The target, a DUF4325 domain-containing protein from Rhodospirillales: MATIKIKIYDVVGGGEFVDTSDGHKVHDLVAKAIESGDVADLSFQGGTQIITAFTNAAIGQLYNEFSEDEIRRHLRLTDLPDGFSDTLVKSINRAKRYFANKDDADSIEENE

The starting antibody Fv, with its heavy (HC) and light (LC) variable domains: VH: QVQLQQSGPELVKPGASVKISCKASGYLGPSDSISWVKQRPGEGPEWIGRIIISIDIQSSTGKFKDKATLTADKSSNTAYIHLSSLTSEDSAVYFCARKGDHGAFAYWGQGTTLTVSS VL: DIQMTQSPASLSASVGEAVTITCRLSENVGNNFAWYQQKQGKSPQLLVYRASSLEEGVPSRFSGSGSGTQFSLKINSLQPEDFGTYYCQHYYGYSRTFGGGTKLEIK

The predicted pose of the binder on its target:
Amino acid sequence: MATIKIKIYDVVGGGEFVDTSDGHKVHDLVAKAIESGDVADLSFQGGTQIITAFTNAAIGQLYNEFSEDEIRRHLRLTDLPDGFSDTLVKSINRAKRYFANKDDADSIEENE
Amino acid sequence: QVQLQQSGPELVKPGASVKISCKASGYLGPSDSISWVKQRPGEGPEWIGRIIISIDIQSSTGKFKDKATLTADKSSNTAYIHLSSLTSEDSAVYFCARKGDHGAFAYWGQGTTLTVSS
Amino acid sequence: DIQMTQSPASLSASVGEAVTITCRLSENVGNNFAWYQQKQGKSPQLLVYRASSLEEGVPSRFSGSGSGTQFSLKINSLQPEDFGTYYCQHYYGYSRTFGGGTKLEIK
């Protein structure tokens, strides 16, 4: 079991963690580490802004592919600013609810 | 009115592992976290990291990544620190702590003494 | 990493005296700064947050000052219960660093 350091700043090319396509790049790196049985050390160093478009893609989507237990054992966050926690928690909790209902493929209701 | 209650003292041999608990009573918001702090005799406190209880995901500075693993049980509002491959340098008091709204640690557990002795 | 130097490391004073403890930092932390008191065998207790705001229940003889890179804790008219160890701490950004401590002893 190795630790794979992933610096979001380097993937994004800056401190604004706001783009869904950048989120997908981060997701793919984290997912590859988890699939290999390694620990993904995801660094937020240098981040100045974060929004759910990014965190849904980067982290939320992990809950579609891996169990909560796998994510807990193989994902570590480092250098996480206090102000980023609310956005991150929002994305993770929405992902858990959404993917818990994936056996019901049409579970997203219009009046949600 | 948050109260933090830690598990009792531990005496262990080098190379062993230990799990220390911190039960939070009172309200915790969905983004709230429990921090862990190490204090060796005669030294200042040292922040290890935090666990966001609602999502069971840890955040740290990396210094302790190979020594400490932080977990949580949301249903019981309990945070855990798992310490592995123990050496005499791990002998310390371990505190859990929670921030007030201002960001400083307003709430502290009573501390758990870990002694690693041959 | 933000370096912190707390001084003095130890201090002797009599009941009724005033003392000042200082912390200097290598980087500007704004007002993201706190002071704690710790009695032997006990957990730290928050005294001051945001550099100068007193935590609820802390006597008004305690005061914090400073901003940026230099901070002070002043205790006016020391009482017997004020003897113990004091720690400064910054909580700027994503790190939390405590100072090395000041042991305040009765003279």
């Amino acid at each position: 079991m190795a630790t794979i350091k992933i610096k979001i700043y380097d993937v994004v090319g800056g401190g604004e963690f706001v783009d869904t396509s950048d989120g997908h790049k981060v997701h793919d790196l984290v997912a590859k580490a988890i699939e290999s049985g390694d620990v993904a050390d995801l660094s937020f160093q240098g981040g100045t802004q974060i929004i759910t478009a990014f965190t849904n893609a980067a982290i939320g989507q992990l809950y579609n592919e891996f169990s909560e237990d796998e994510i807990r054992r193989h994902l570590r966050l480092t250098d996480l600013p206090d102000g980023f926690s609310d956005t991150l928690v929002k994305s993770i909790n929405r992902a858990k609810r959404y993917f818990a209902n994936k056996d019901d493929a049409d579970s997203i209701e219009e009046n949600e | 009115q948050v109260q933090l209650q830690q598990s009792g003292p531990e005496l262990v041999k080098p190379g062993a592992s230990v799990k220390i608990s911190c039960k939070a009573s009172g309200y915790l918001g969905p983004s709230d976290s429990i921090s862990w702090v190490k204090q060796r005799p005669g030294e200042g406190p040292e922040w290890i990291g935090r666990i966001i209880i609602s999502i069971d995901i840890q955040s740290s500075t990396g210094k302790f990544k190979d020594k400490a693993t932080l977990t949580a049980d949301k249903s019981s509002n309990t945070a855990y620190i798992h310490l592995s491959s123990l050496t005499s340098e791990d002998s310390a008091v371990y505190f859990c702590a929670r921030k007030g709204d201002h960001g400083a640690f307003a709430y502290w557990g009573q501390g758990t003494t870990l002694t690693v002795s041959s | 990493d933000i370096q912190m130097t707390q001084s003095p490391a130890s201090l002797s004073a009599s009941v009724g005296e005033a003392v000042t403890i200082t912390c200097r930092l290598s980087e500007n932390v704004g007002n993201n700064f706190a002071w704690y008191q710790q009695k032997q065998g006990k957990s730290p207790q928050l005294l001051v947050y945001r550099a100068s705001s007193l935590e609820e229940g802390v006597p008004s003889r305690f005061s914090g000052s400073g901003s940026g890179t230099q901070f002070s804790l002043k205790i006016n008219s020391l009482q017997p219960e004020d003897f113990g160890t004091y720690y400064c701490q910054h909580y700027y950004g994503y790190s939390r660093t405590f100072g090395g401590g000041t042991k305040l002893e009765i003279k």

Residues are numbered sequentially along each chain, without an antibody numbering scheme. Antibody residues carry HC or LC, and all others belong to the target. Every structure and binding outcome here was computed, and none was measured.

The site spanned helical surface, a strand and a loop. From CDR-H2, HC I55 rested on the helical residues V89 and I92, and HC D56 formed a salt bridge with R72. HC I57 and HC S59 lay against L77 on the strand, whose backbone hydrogen-bonded with HC Q58 and HC S60. In CDR-H1, HC S31 hydrogen-bonded to D86. The acidic D82 paired with HC R50, HC K99 and LC R96, while LC Y94 of CDR-L3 covered Q45 and the loop residues D79, L80 and P81.

Each trial was compared with the parent, the best design up to that point. The first combined HC S59→K with LC Y94→L and was predicted to diminish binding sharply. The variant had no reliable pose. A long, charged lysine may have suited L77 poorly, or leucine may have covered less of the loop than the tyrosine ring had.

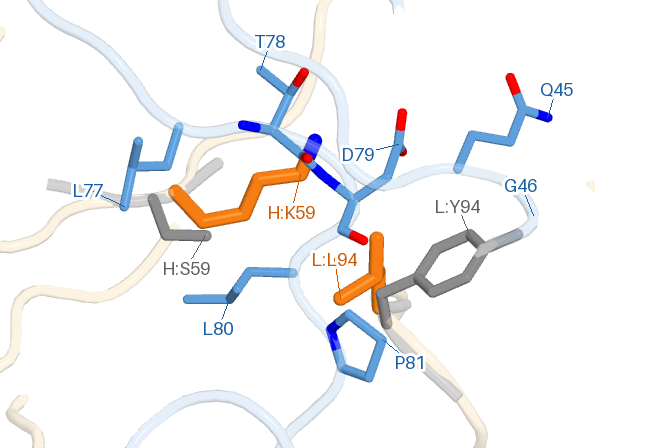
HC S59→K and LC Y94→L laid onto the parent's pose near Q45 and L77–P81, with old side chains gray, new ones orange and target residues blue. Here and below, any dashes link polar atoms that lie close in one sampled model; the text follows the consensus of the predictions, so the two can differ.

Trial 2 made HC I55→G alone, and the result was a large predicted loss. Isoleucine had packed against V89 and I92, and with glycine the complex could not be modelled with confidence. Removing the side chain probably left this hydrophobic patch uncovered and also loosened the CDR loop.

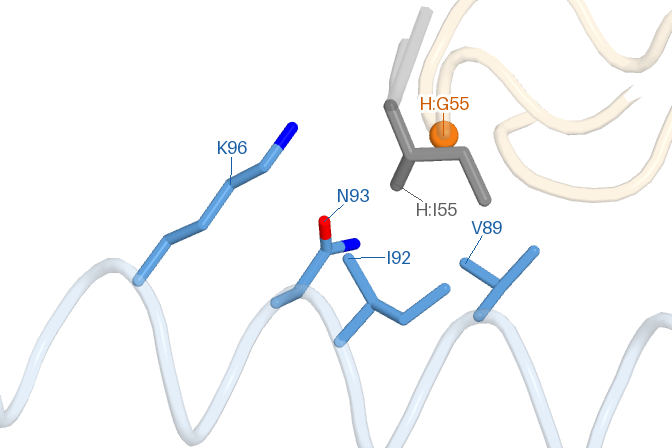
HC I55→G with target V89, I92, N93 and K96.

HC P30→K and LC Y94→W, paired in trial 3, underperformed in silico. The CDR-H1 lysine only grazed V89, as proline had. Tryptophan kept the contact with D79 but gave up Q45, L80 and P81, suggesting that the larger ring fitted the loop less well, though the lysine may share the blame.

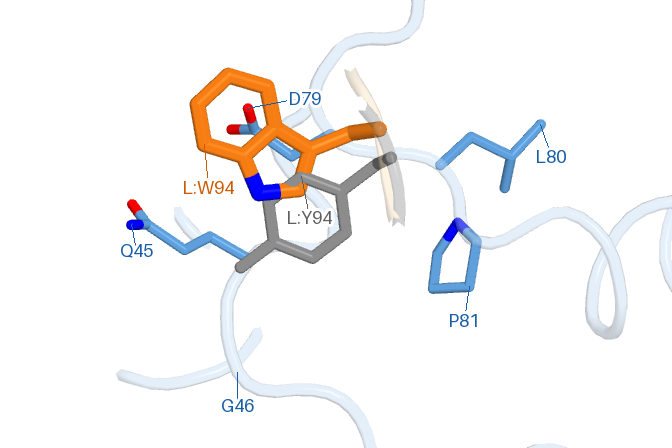
LC Y94→W with target Q45 and D79–P81.

In trial 4, HC D56→N with HC I57→V fell far behind the parent in silico. No dependable pose emerged. Asparagine lacks the charge that had paired with R72, and valine offers less reach toward L77, so either mutation could have undermined CDR-H2.

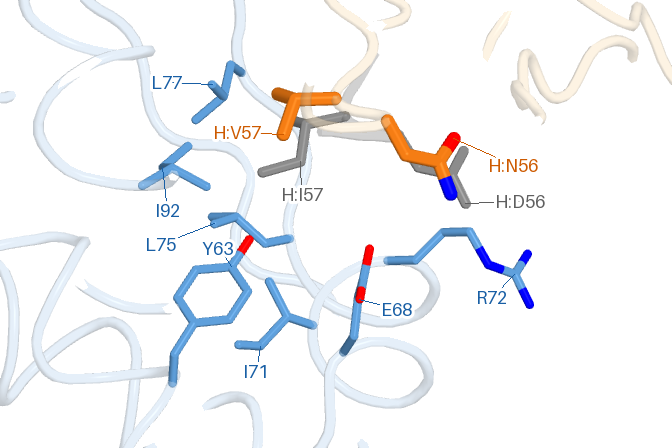
HC D56→N and HC I57→V with target I71, R72, L75 and L77.

Trial 5 introduced HC P30→I and HC I55→R, for a steep predicted loss. The proline had hardly touched V89, whereas the isoleucine had sat on both V89 and I92. The variant's placement was uncertain, but putting a positive charge on a hydrophobic patch near K96 is a plausible cause.

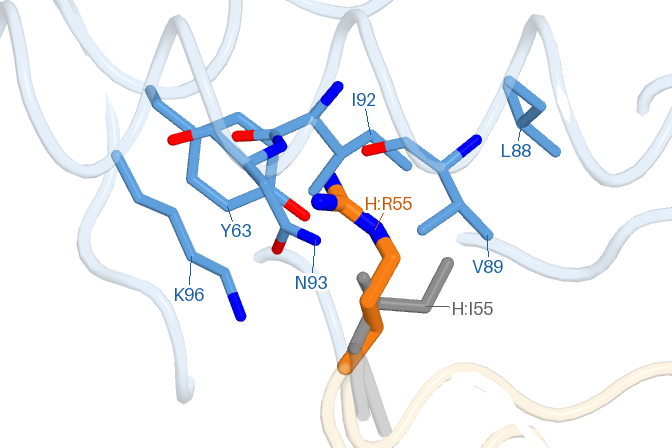
HC I55→R laid onto the parent's pose near target V89, I92 and K96.

HC S31→H and LC Y94→F, in trial 6, were predicted to diminish binding. Histidine replaced the small hydrogen-bond partner of D86, and phenylalanine removed the hydroxyl from the ring lying on the target loop. With no trustworthy pose, neither effect could be traced.

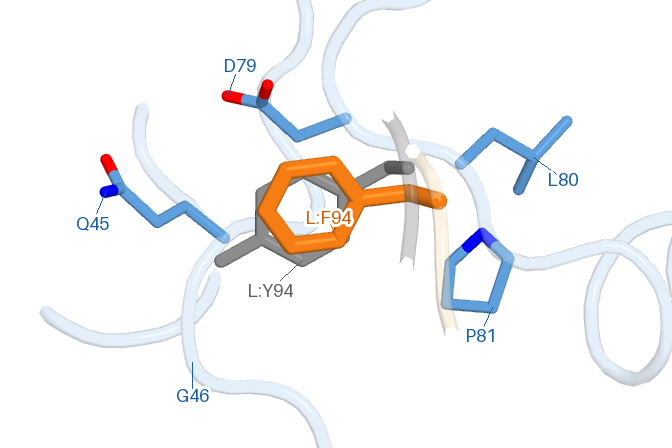
LC Y94→F with target Q45 and D79–P81.

Trial 7 tested HC I57→W by itself, and it underperformed by a wide margin in silico. Isoleucine had packed on L77, while the tryptophan variant had no well-defined binding mode. Both residues are hydrophobic, so the bulk and rigid shape of the indole were the likelier problem.

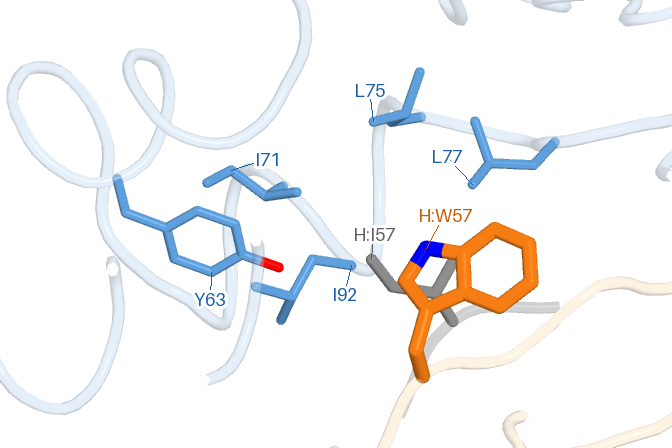
HC I57→W with target Y63, I71, L75, L77 and I92.

Trial 8 made HC I52→L and HC I57→L, which together outperformed the parent in silico. HC L57 kept L77 and also reached I71 and L75. HC L52 brushed L77, L80 and S85, where isoleucine had brushed S85 and V89. Leucine has the same size as isoleucine but branches farther from the backbone, which may have improved the fit. The contacts pointed toward HC position 57, although neither mutation was tested alone. Both were carried forward.

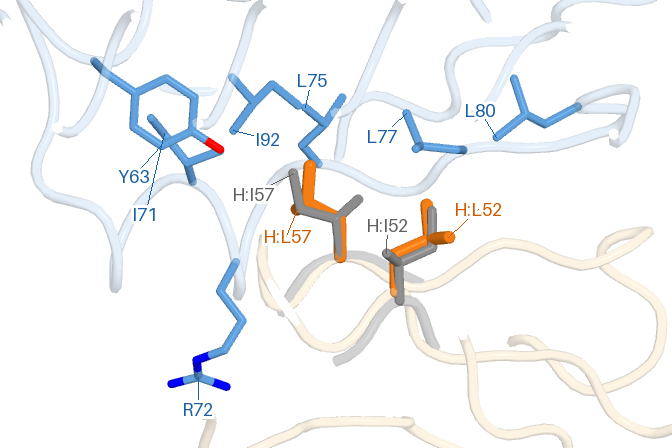
HC I52→L and HC I57→L with target I71, L75, L77 and L80.

A predicted gain came from HC L52→Y in trial 9. Where leucine had made only glancing contact, tyrosine packed on L80 and S85 and hydrogen-bonded to S85. Its ring and hydroxyl seem to have suited this partly nonpolar, partly polar surface. HC R50 lost a hydrogen bond to the L80 backbone and HC L57 left L75, but the trade was favorable and this variant became the parent.

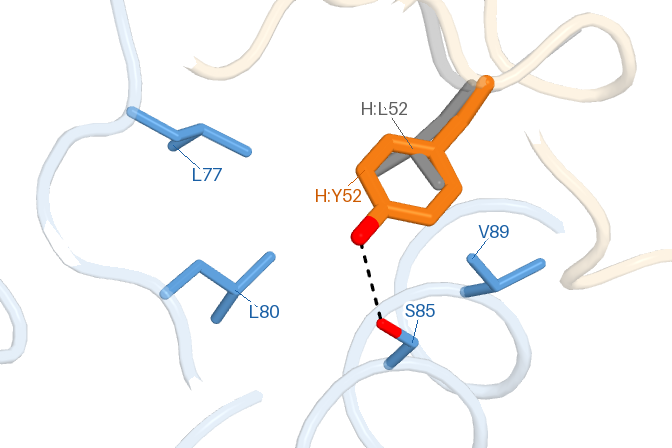
HC L52→Y with target L77, L80, S85 and V89.

Trial 10 combined HC S31→L and HC S59→G, and predicted binding dropped sharply. In this parent, HC S31 nestled against S85, D86 and V89 and hydrogen-bonded to D86, while HC S59 only skimmed L77 and L80. The variant could not be placed reliably. Leucine, bulkier than serine and without its hydroxyl, was the more obvious suspect.

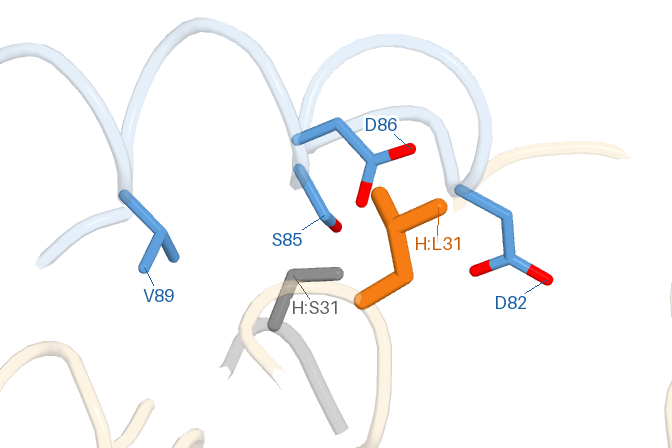
HC S31→L laid onto the parent's pose near target D82, S85, D86 and V89.

With HC S59→I and LC Y94→N, trial 11 also gave a large predicted loss. Isoleucine added a branched side chain beside L77 and L80, and asparagine removed the ring that now rested on Q45 and D79. Crowding or lost packing could be responsible, but the pose was too uncertain to tell.

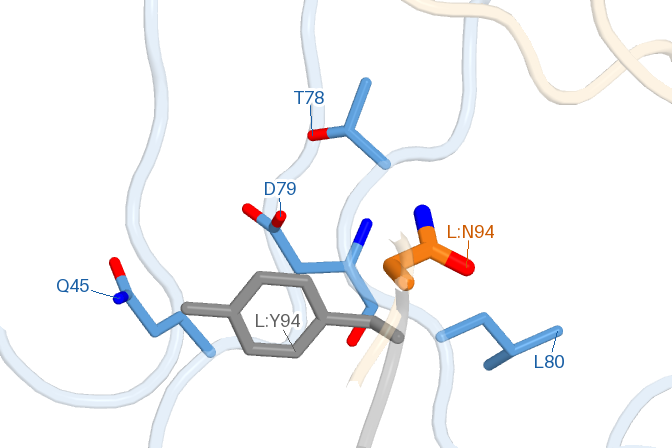
LC Y94→N with target Q45, T78, D79 and L80.

The mutations of trial 12, HC R50→V and LC Y94→H, underperformed in silico. Valine gave up the salt bridge to D82 and found no lasting contact in its place, while histidine held D79 but lost Q45. Hydrogen bonds from HC Y52 to S85 and between the HC S60 and D79 backbones also disappeared, so the cost may have been spread across the interface.

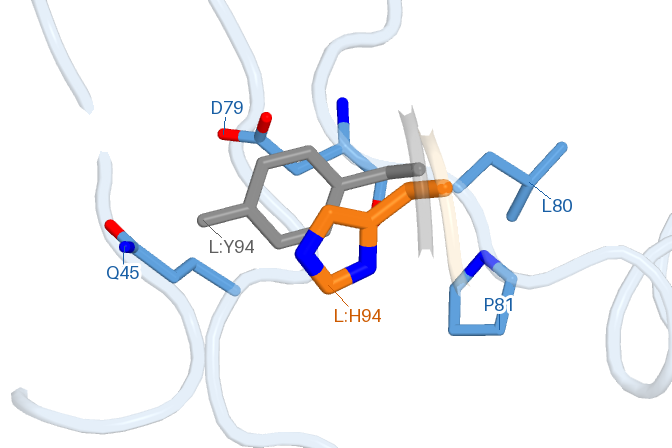
LC Y94→H with target Q45 and D79–P81.

Trial 13 paired HC R50→K with HC Y52→R and was predicted to weaken binding severely. Lysine kept the positive charge that had paired with D82, though with a shorter reach. Arginine replaced the ring that had fitted against L80 and S85 with yet another charge, perhaps the greater disturbance. No credible pose was available to check this.

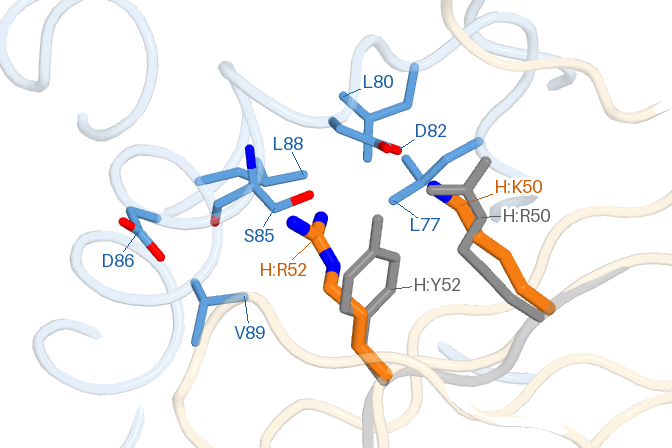
HC R50→K and HC Y52→R laid onto the parent's pose near target L80, D82 and S85.

HC S54→D and HC I55→F, in trial 14, heavily underperformed in silico. HC S54 had hydrogen-bonded to N93 and, through a backbone bond, to K96, while HC I55 packed on V89 and I92. The variant's position was unresolved. Aspartate may have disrupted those bonds despite the lysine nearby, or the flat phenyl ring may have been a poor substitute for an aliphatic side chain.

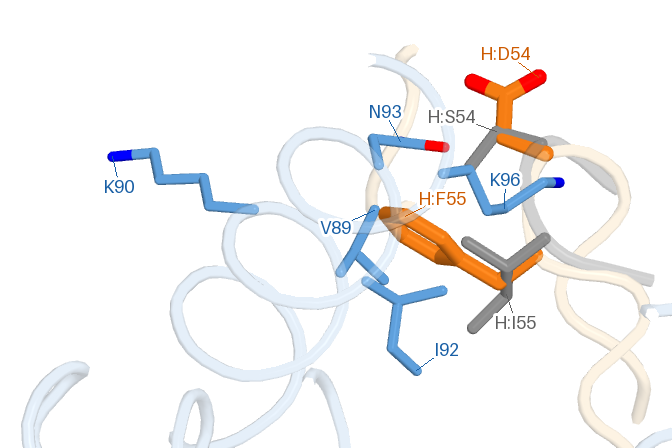
HC S54→D and HC I55→F laid onto the parent's pose near target V89, I92, N93 and K96.

Trial 15 brought together HC S59→G and LC R96→Y, which were predicted to boost binding greatly. Neither new residue gripped the target: glycine just brushed R76 and L77, and tyrosine had no persistent contact where arginine had paired with D82. HC R50 also lost its salt bridge to D82, and HC Y52 left S85. In exchange, HC Y52 packed on L77, HC L57 reached R72, and the HC I55 backbone hydrogen-bonded to K96.

Glycine may have let CDR-H2 settle differently, and removing an arginine may have eased the crowding of positive charges around D82. The same glycine had been part of the predicted loss in trial 10, so its effect either depended on context or was masked there by HC S31→L. Both mutations entered the parent, with the credit undivided.

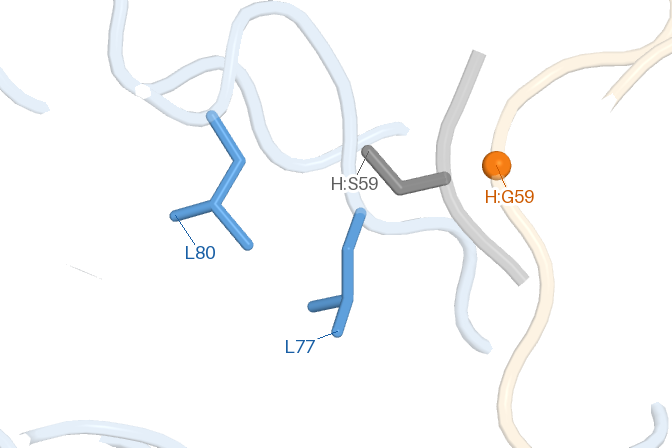
HC S59→G with target L77 and L80.

Trial 16 made the reversion HC G59→S along with LC Y92→F, at a predicted loss. Serine packed on L80, and neither LC residue engaged the target steadily. HC R50 regained its bonds to D82 and the L80 backbone, and HC Y52 its bond to S85. However, HC Y52 left L77 and HC S31 withdrew from S85 and V89. The restored polar bonds apparently did not make up for that packing, although an indirect effect of the LC mutation could not be excluded.

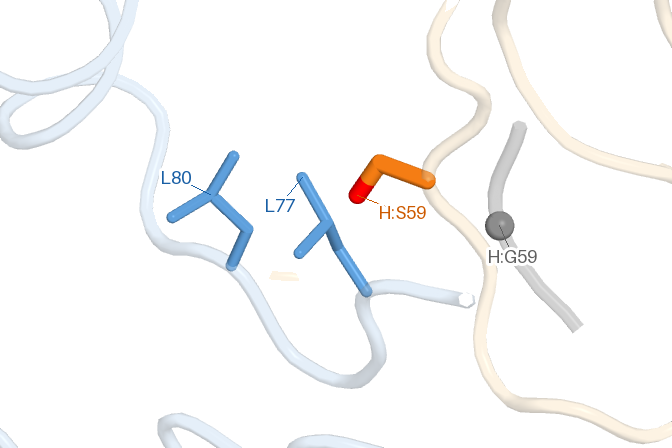
HC G59→S with target L77 and L80.

In trial 17, the single mutation HC S31→D produced a large predicted loss. Serine had hydrogen-bonded to D86 and fitted against S85 and V89, whereas aspartate placed a negative charge beside the negative D86. Repulsion probably shifted the binder, since HC Y52 also lost L77 and HC L57 lost R72.

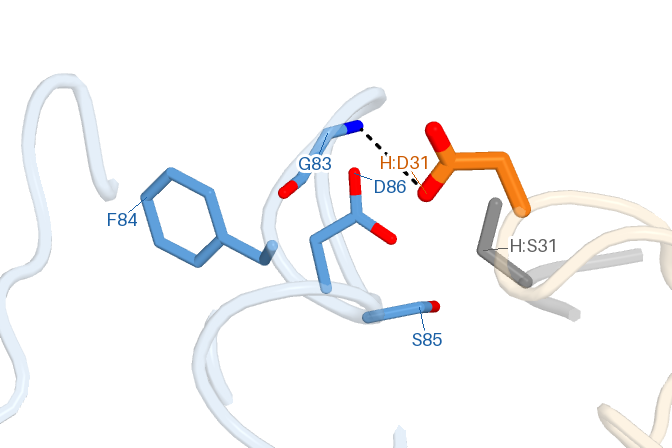
HC S31→D near target G83–D86, with the parent laid onto the variant's pose.

The best design was therefore that of trial 15, carrying HC I52→Y, HC I57→L, HC S59→G and LC R96→Y. It far outperformed the starting antibody in silico, and its interface was modelled with confidence.

Its sequence: VH: QVQLQQSGPELVKPGASVKISCKASGYLGPSDSISWVKQRPGEGPEWIGRIYISIDLQGSTGKFKDKATLTADKSSNTAYIHLSSLTSEDSAVYFCARKGDHGAFAYWGQGTTLTVSS VL: DIQMTQSPASLSASVGEAVTITCRLSENVGNNFAWYQQKQGKSPQLLVYRASSLEEGVPSRFSGSGSGTQFSLKINSLQPEDFGTYYCQHYYGYSYTFGGGTKLEIK

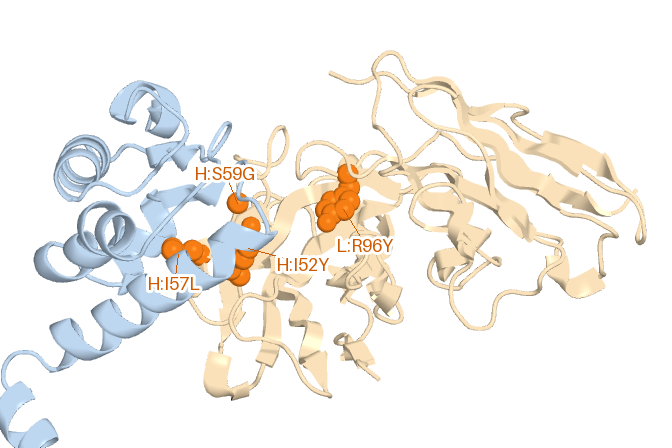
The whole final complex, with the target pale blue, the binder pale orange and side chains that differ from the start as orange spheres.

Against this target, the predictions favor an interface carried mainly by CDR-H2, with hydrophobic side chains of the right shape. They favor isoleucine at HC 55 over V89 and I92, leucine at HC 57 against I71, R72 and L77, and tyrosine at HC 52 on L77 and L80. Around these, the best model kept a small hydroxyl side chain at HC 31 for D86, an acid at HC 56 for R72, a lysine at HC 99 for D82, and a backbone hydrogen bond between HC Q58 and L77. Glycine at HC 59 and tyrosine at LC 96 were favored as a pair. Tyrosine at LC 94, covering D79 to P81, is also worth keeping: every variant that replaced it underperformed in silico, though each carried a second mutation.

The clearest things to avoid are an acid facing D86, glycine at HC 55 and tryptophan at HC 57. Evidence from paired mutations also argues against arginine at HC 52 or HC 55 and against larger side chains at HC 31 or HC 59. Surrounding D82 with salt bridges was not essential, since the predictions preferred a design that gave some up and packed more extensively on L77 and R72.